Student: A phenylalanine on one of the target's strands, with a big, flat, greasy ring, is the residue that catches my eye at this site. The target is a phage major tail protein of the TP901-1 family, from Carnobacteriaceae, possibly just one domain of it.

Target: MTVQPIEGKKVVYLVQATNAAKGTKALLPGFQTEGTWTREHEALDEQTKSGRILGYGAKTETFELTLYSAPGDGGQEVITDAYDNEGQVKVWRVELSENSDGSYPARFGYSIIQSVAISDADSFAELTVTLPVIGITQPGTLADIPEELLNLALYGFEKPGEKTGELGATQPE

Starting minibinder, 71 residues: GKSRRSDDERDKVKDKEAHKRLIRKMLGDDIPDEDLEFDTQQEFYAAFFRLAVRRKGILNQKELGEFLKQQ

Predicted structure:
Amino acid sequence: MTVQPIEGKKVVYLVQATNAAKGTKALLPGFQTEGTWTREHEALDEQTKSGRILGYGAKTETFELTLYSAPGDGGQEVITDAYDNEGQVKVWRVELSENSDGSYPARFGYSIIQSVAISDADSFAELTVTLPVIGITQPGTLADIPEELLNLALYGFEKPGEKTGELGATQPE
Amino acid sequence: GKSRRSDDERDKVKDKEAHKRLIRKMLGDDIPDEDLEFDTQQEFYAAFFRLAVRRKGILNQKELGEFLKQQ
């Protein structure tokens, strides 16, 4: 039996201001080096004369991101503007593992910005952001993911002869 | 008065020359202009990552974060 290495899923988080014009693409805030999607139920635990009763309570979901942004990052602006204005932000968690029909699995939710920690620098700034989801996320799919976002998965499966050169090289015409 | 910005404007790189200098400062002064073609912030990040792989041997986003933290 041969055990092949299994690459982990590649996930990116996109954000959009709630007042963005229809048809506007979502923004990638920074280089996202860590991302956590936490889903919880309260456990309802009742001891009765007839025995212990366990059940599900309220659902909560939270995104936590660590990212590095270059100057003028629009996604960072969306996040900090939402914090400052006590507003909501649209968030997509996109899995960069293509479905058979060419789409990408995604989760969508509205979030608030509970906290933003910014470590300033004259190059890339590190942000740590906590985004509690309002309600729960909704499953869906996205198509037409820009190639730039797909490159954050580093590389996909390649058929023989499909590309030339080392990883990261510009493809010759 | 102050203009309200749209997400289309937020996605555009405002100062391409500054972004090119940032790439060259961090990844190599000898990176040619044909490797520095981007109009949006997303394109800039993609270009940066590809060049970081090629020039610094970065293998994943965790290593990229460690590299960026040290700068």
């Amino acid at each position: 039996m041969t055990v092949q290495p299994i690459e982990g899923k590649k996930v990116v988080y996109l954000v959009q201001a709630t007042n963005a014009a229809k048809g506007t693409k979502a923004l990638l805030p920074g280089f996202q080096t860590e991302g956590t999607w936490t889903r919880e139920h309260e456990a309802l635990d009742e001891q009765t004369k007839s025995g212990r009763i366990l059940g599900y309570g309220a659902k909560t979901e939270t995104f936590e991101l660590t990212l590095y942004s270059a100057p003028g990052d629009g996604g960072q602006e969306v996040i900090t503007d939402a914090y400052d204005n006590e507003g909501q932000v649209k968030v997509w968690r996109v899995e960069l593992s293509e479905n058979s029909d060419g789409s990408y699995p995604a989760r969508f939710g509205y979030s608030i910005i509970q906290s933003v920690a910014i470590s300033d620098a004259d190059s890339f700034a590190e942000l740590t952001v906590t985004l509690p989801v309002i309600g729960i996320t909704q499953p869906g799919t996205l198509a037409d993911i820009p190639e730039e976002l797909l490159n954050l998965a580093l590389y996909g499966f390649e058929k023989p002869g499909e590309k030339t050169g080392e990883l990261g090289a510009t493809q010759p015409e | 008065g102050k203009s309200r910005r749209s997400d289309d404007e937020r996605d555009k790189v405002k100062d391409k020359e500054a972004h090119k200098r940032l790439i060259r400062k961090m990844l190599g002064d000898d990176i040619p202009d044909e490797d520095l073609e981007f109009d949006t912030q997303q394109e800039f990040y993609a270009a940066f990552f590809r060049l970081a792989v090629r020039r610094k041997g970065i293998l994943n986003q965790k290593e990229l974060g460690e590299f960026l933290k040290q700068q």

Tutor: Bear in mind that every structure and binding outcome here is computed, not measured. Each variant is compared with the reference, the best design so far.

Student: The starting design has no reliable pose, so binder Q61, in helix 4, has no known partners. Could Q61H boost predicted binding?

Tutor: No, predicted binding stays about level. With histidine the binder still has no dependable placement, so there are no contacts to interpret. Q61 stays.

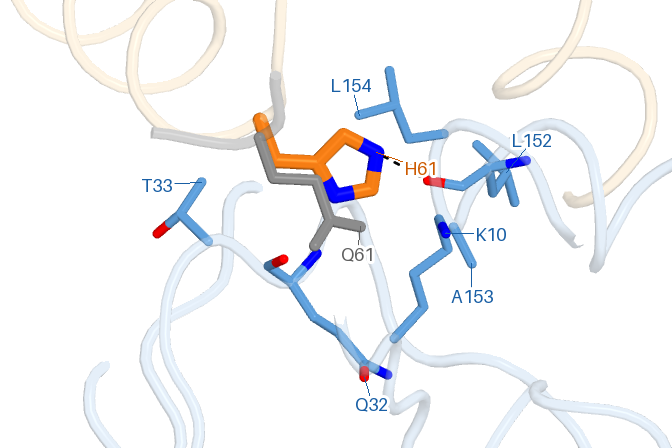
Binder mutation Q61H near target Q32, T33 and L152, with the old side chain gray, the new one orange and target residues blue. Only one of the repeated predictions is pictured each time, with dashes for its possible hydrogen bonds; the text follows the consensus of the predictions, so the two can differ.

Student: Binder Q41, in helix 3, also has no defined contacts. Is predicted binding lost with Q41M?

Tutor: No, it's gained. A pose emerges, with M41 lying against target G72 and D73. A flexible, nonpolar side chain probably covers this loop at less cost than an amide that must shed water. This becomes the reference.

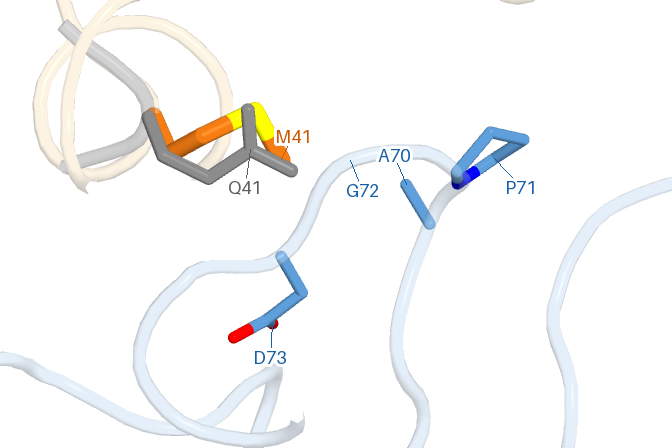
Binder mutation Q41M beside target G72 and D73.

Student: Binder D11, in helix 1, rests on target L27. Should D11L be expected to bind worse than the reference?

Tutor: No, about the same. Leucine also rests on L27. Binder R5 gains a hydrogen bond to the target's G72 backbone, while binder D7 leaves L27. Extra hydrophobicity seems to buy little here, and D11 stays.

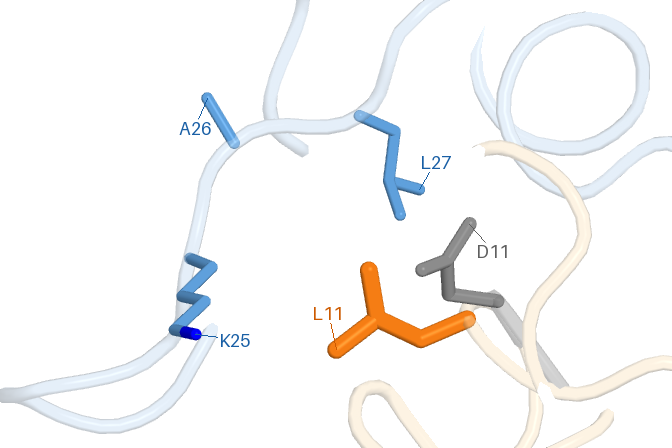
Binder mutation D11L beside target L27.

Student: In helix 3, binder Y45 contacts target G30, F31, A70, D73 and F124, hydrogen bonding to D73 and the A70 backbone. Binder V53, in the same helix, grazes target L154, and loop residue Q71 grazes target D122 and S123. What's the predicted outcome of Y45W/V53W/Q71A?

Tutor: A reduction, and the pose becomes unreliable. Tryptophan lacks tyrosine's hydroxyl and may be too bulky at 45, but any of these mutations could be responsible. None is kept.

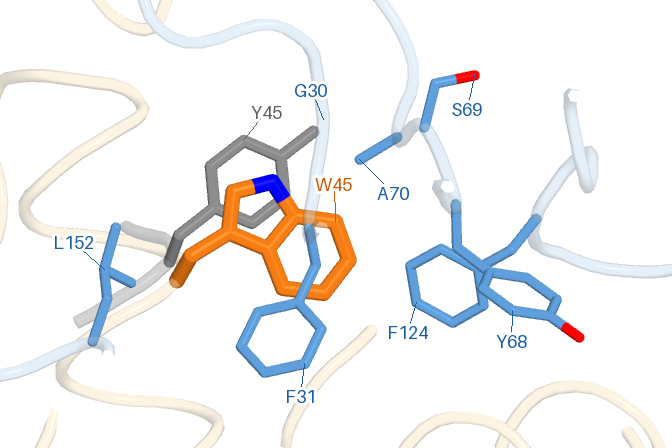
Binder mutation Y45W among target G30, F31, A70 and F124.

Student: Binder Q42, in helix 3, touches target L28 and L149. Classify the predicted effect of Q42Y as increased, decreased or unchanged.

Tutor: Essentially unchanged. Tyrosine hydrogen bonds to the backbone of target A26 and L28 and leans on L27, L28 and P146, but gives up L149. That may be an even trade, and the reference stands.

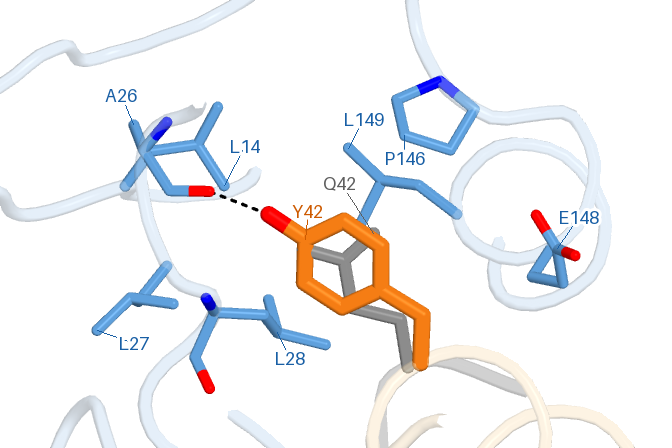
Binder mutation Q42Y near target A26, L27, L28 and P146.

Student: From that same glutamine, against target L28 and L149, could Q42L strengthen modelled binding?

Tutor: Yes, it likely does. Leucine nestles against target P146, E148 and L149, although binder D7 loses L27. A compact aliphatic group plausibly fits this largely nonpolar patch better than an amide or a long ring does. L42 is carried forward.

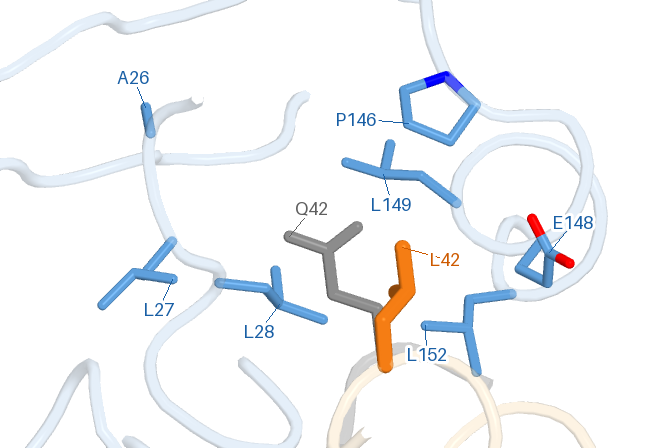
Binder mutation Q42L beside target P146, E148 and L149.

Student: Binder A46, in helix 3, sits against target E148. Does predicted binding decline with A46F?

Tutor: No, it's preserved. The ring touches target E148 and N151, while binder M26 reaches target S123 and binder L68 reaches target F31. The ring's partners are polar, which may be why it earns nothing. A46 stays.

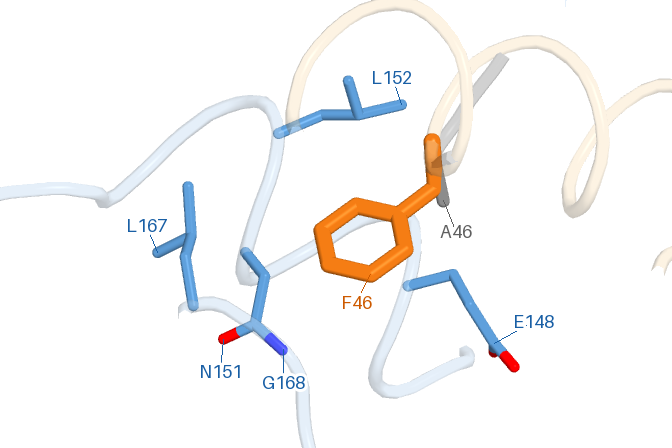
Binder mutation A46F beside target E148 and N151.

Student: Binder N60, in a loop, only brushes target L154. Should N60D bind worse in the model?

Tutor: No, about the same as the reference. Aspartate makes no lasting target contact, and binder M26 again reaches target S123. Position 60 seems too peripheral to matter much, so N60 stays.

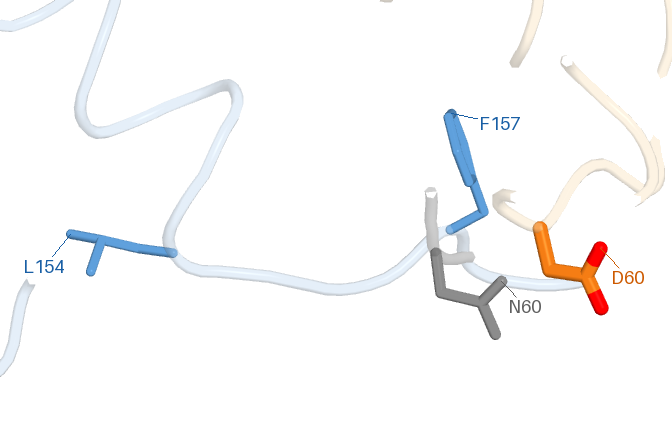
Binder mutation N60D near target L154 and F157.

Student: Binder Y45 now touches target L152 as well as G30, F31, A70, D73 and F124, with the same hydrogen bonds. In helix 4, binder L68 contacts target Y68 and F124, and binder K69 contacts target Y68. What's the computed outcome of Y45K/L68I/K69V?

Tutor: An improvement, giving a new reference. K45 forms a salt bridge with target D73, hydrogen bonds to the L28 backbone and lies along G30, F31 and L152. Binder I68 and V69 keep their predecessors' partners. Binder S6 and D8 gain contacts around target T24, K25 and L27, while binder D7 leaves target A20 and binder F44 leaves target F124.

Lysine looks apt, with carbons for the greasy surface and a charged tip for the aspartate, but its share of the gain can't be separated out.

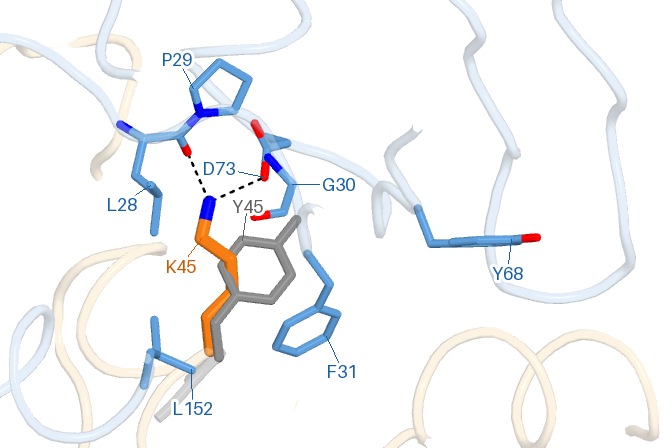
Binder mutation Y45K among target L28, G30, F31, D73 and L152.

Student: Binder M26, in helix 2, touches target F124. Binder L59, in a loop, skims target Y155 and L167, and binder V69 touches target Y68. How would you classify the predicted effect of M26F/L59R/V69K on binding?

Tutor: Increased. F26 covers target S123 as well as F124, R59 just brushes target L154, and the restored K69 still contacts target Y68. Binder I68 also gains target F31. Ring-on-ring packing at F124 is a plausible contributor, though no mutation is isolated. The whole set is carried forward.

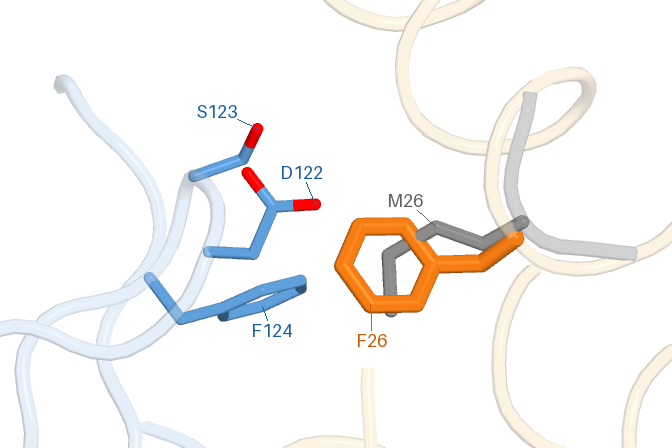
Binder mutation M26F beside target S123 and F124.

Student: Binder A46 still sits against target E148. Could A46W boost predicted binding?

Tutor: No, it likely reduces binding sharply, and no trustworthy pose remains. Phenylalanine is tolerated here in an earlier design, so perhaps the larger indole exceeds the available room. A46 is retained.

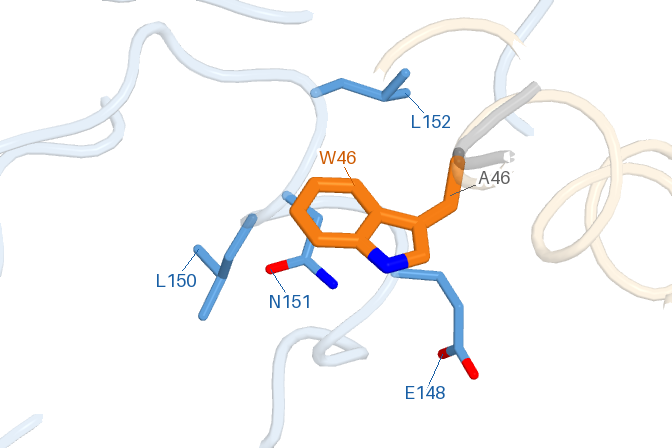
Binder mutation A46W laid onto the earlier design's pose, near target E148, N151 and L152.

Student: Binder F26 lies against target S123 and F124. Is predicted binding lost with F26Y?

Tutor: No, it's preserved. Tyrosine keeps the same partners, suggesting that the ring does the work and the hydroxyl adds little. F26 stays.

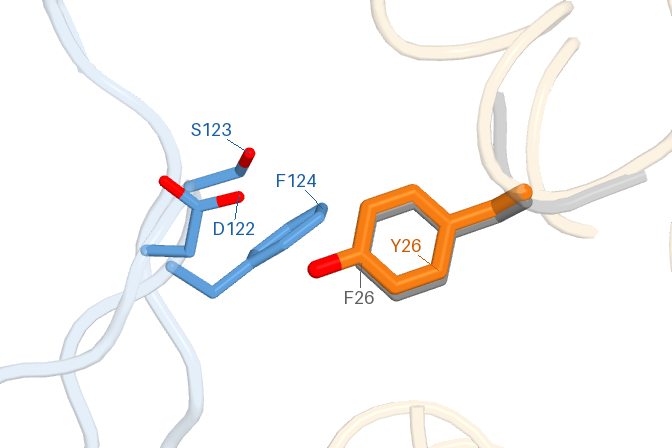
Binder mutation F26Y beside target S123 and F124.

Student: Binder H19, in helix 2, hydrogen bonds to the target's P71 backbone. In helix 3, binder M41 covers target G72 and D73, and binder F48 contacts target F31 and F124. Should H19N/M41F/F48M be expected to bind worse?

Tutor: Yes, far worse than the reference. N19 has no stable target contact, while F41 and M48 keep the old partners. Binder K25 loses its hydrogen bond to target S123, and binder I68 loses target F31. New contacts from binder L22, F44 and K45, to target S123, F124 and L28 respectively, evidently don't compensate. The lost hydrogen bonds or the missing ring at 48 may be to blame, but we can't tell which. The set is dropped.

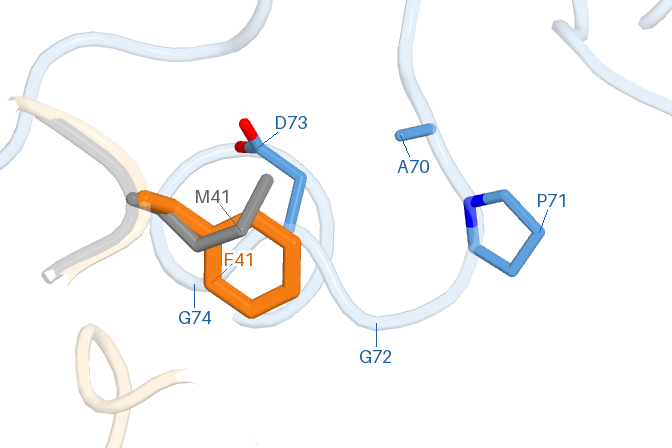
Binder mutation M41F beside target G72 and D73.

Student: Binder D11 still rests on target L27. What's the predicted outcome of D11E?

Tutor: A large reduction. The pose shifts and glutamate hardly reaches L27. Binder R10 loses target L27, V78 and its salt bridge with D81, though binder Q61 gains a hydrogen bond to the target's Q32 backbone. Losing R10's hold may be the cost. Since leucine is tolerated at 11 earlier, size alone is a poor explanation, and the contacts don't reveal why the pose moves. D11 stays.

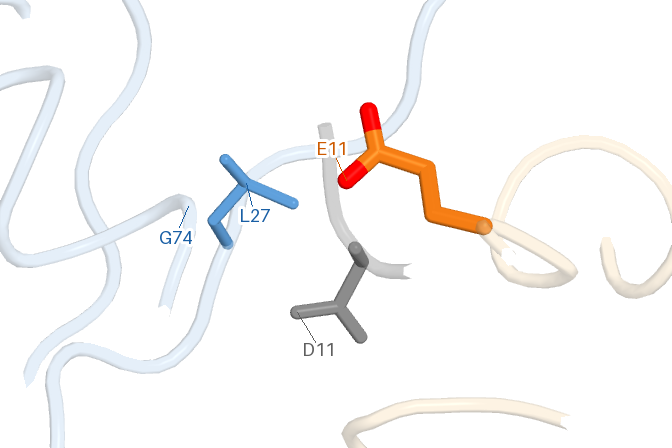
Binder mutation D11E near target L27 and G74.

Student: Binder R4, in a loop, lies near the like-charged target K25. Binder L22, in helix 2, contacts target F124, and binder R59 grazes target L154. Is predicted binding increased, decreased or unchanged with R4S/L22F/R59W?

Tutor: Decreased. S4 makes no persistent target contact, F22 spreads over target A70, P71, S123 and F124, and W59 meets target Y155. Binder I68 loses target F31. Removing a repulsion and adding packing both sound helpful, so the contacts don't readily explain this. None is kept.

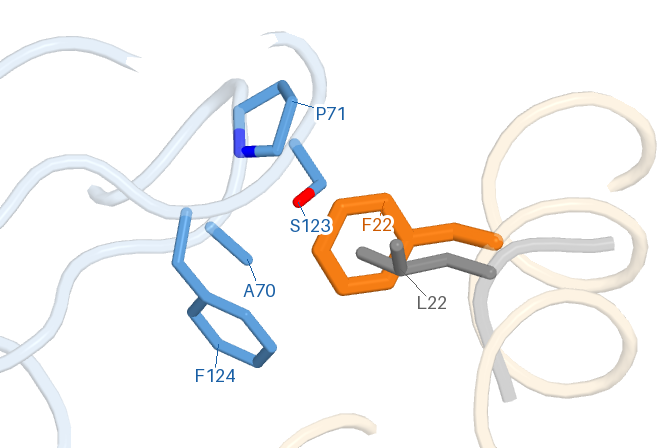
Binder mutation L22F among target A70, P71, S123 and F124.

Student: Which design comes out best overall?

Tutor: The one carrying M26F/Q41M/Q42L/Y45K/L59R/L68I. It is predicted to bind far better than the start, with a confidently modelled interface.

Final design: GKSRRSDDERDKVKDKEAHKRLIRKFLGDDIPDEDLEFDTMLEFKAAFFRLAVRRKGIRNQKELGEFIKQQ

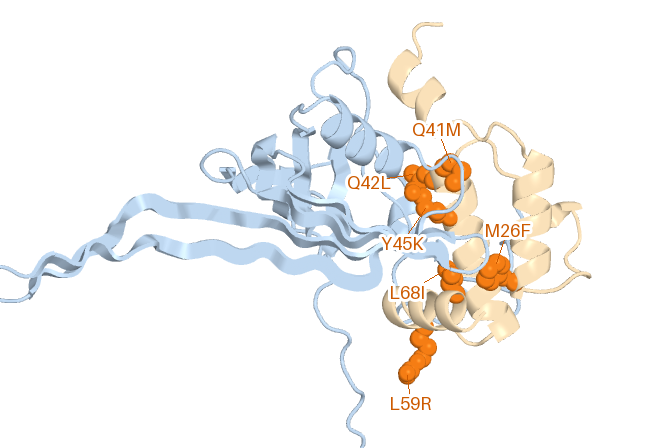
The whole final complex, with the target pale blue, the binder pale orange and side chains that differ from the start as orange spheres.

Student: So what does this target want from a binder?

Tutor: The predictions favor nonpolar cover for target F31, Y68 and F124, supplied by binder L22, F48, L64, I68 and a ring at 26, either phenylalanine or tyrosine. The clearest individual gains come from methionine at 41, against target G72 and D73, and leucine at 42, against target P146 and L149.

Polar anchors accompany that packing, though none is tested alone. Binder K45 pairs with target D73, binder R10 with target D81 and binder K25 with target D122, while binder H19 holds the target's P71 backbone.

The predictions argue against tryptophan at 46 and glutamate at 11 and, less specifically, against Y45W/V53W/Q71A, H19N/M41F/F48M and R4S/L22F/R59W as combinations. They favor side chains that fit each patch, since extra bulk or extra contacts alone often bring no computed gain.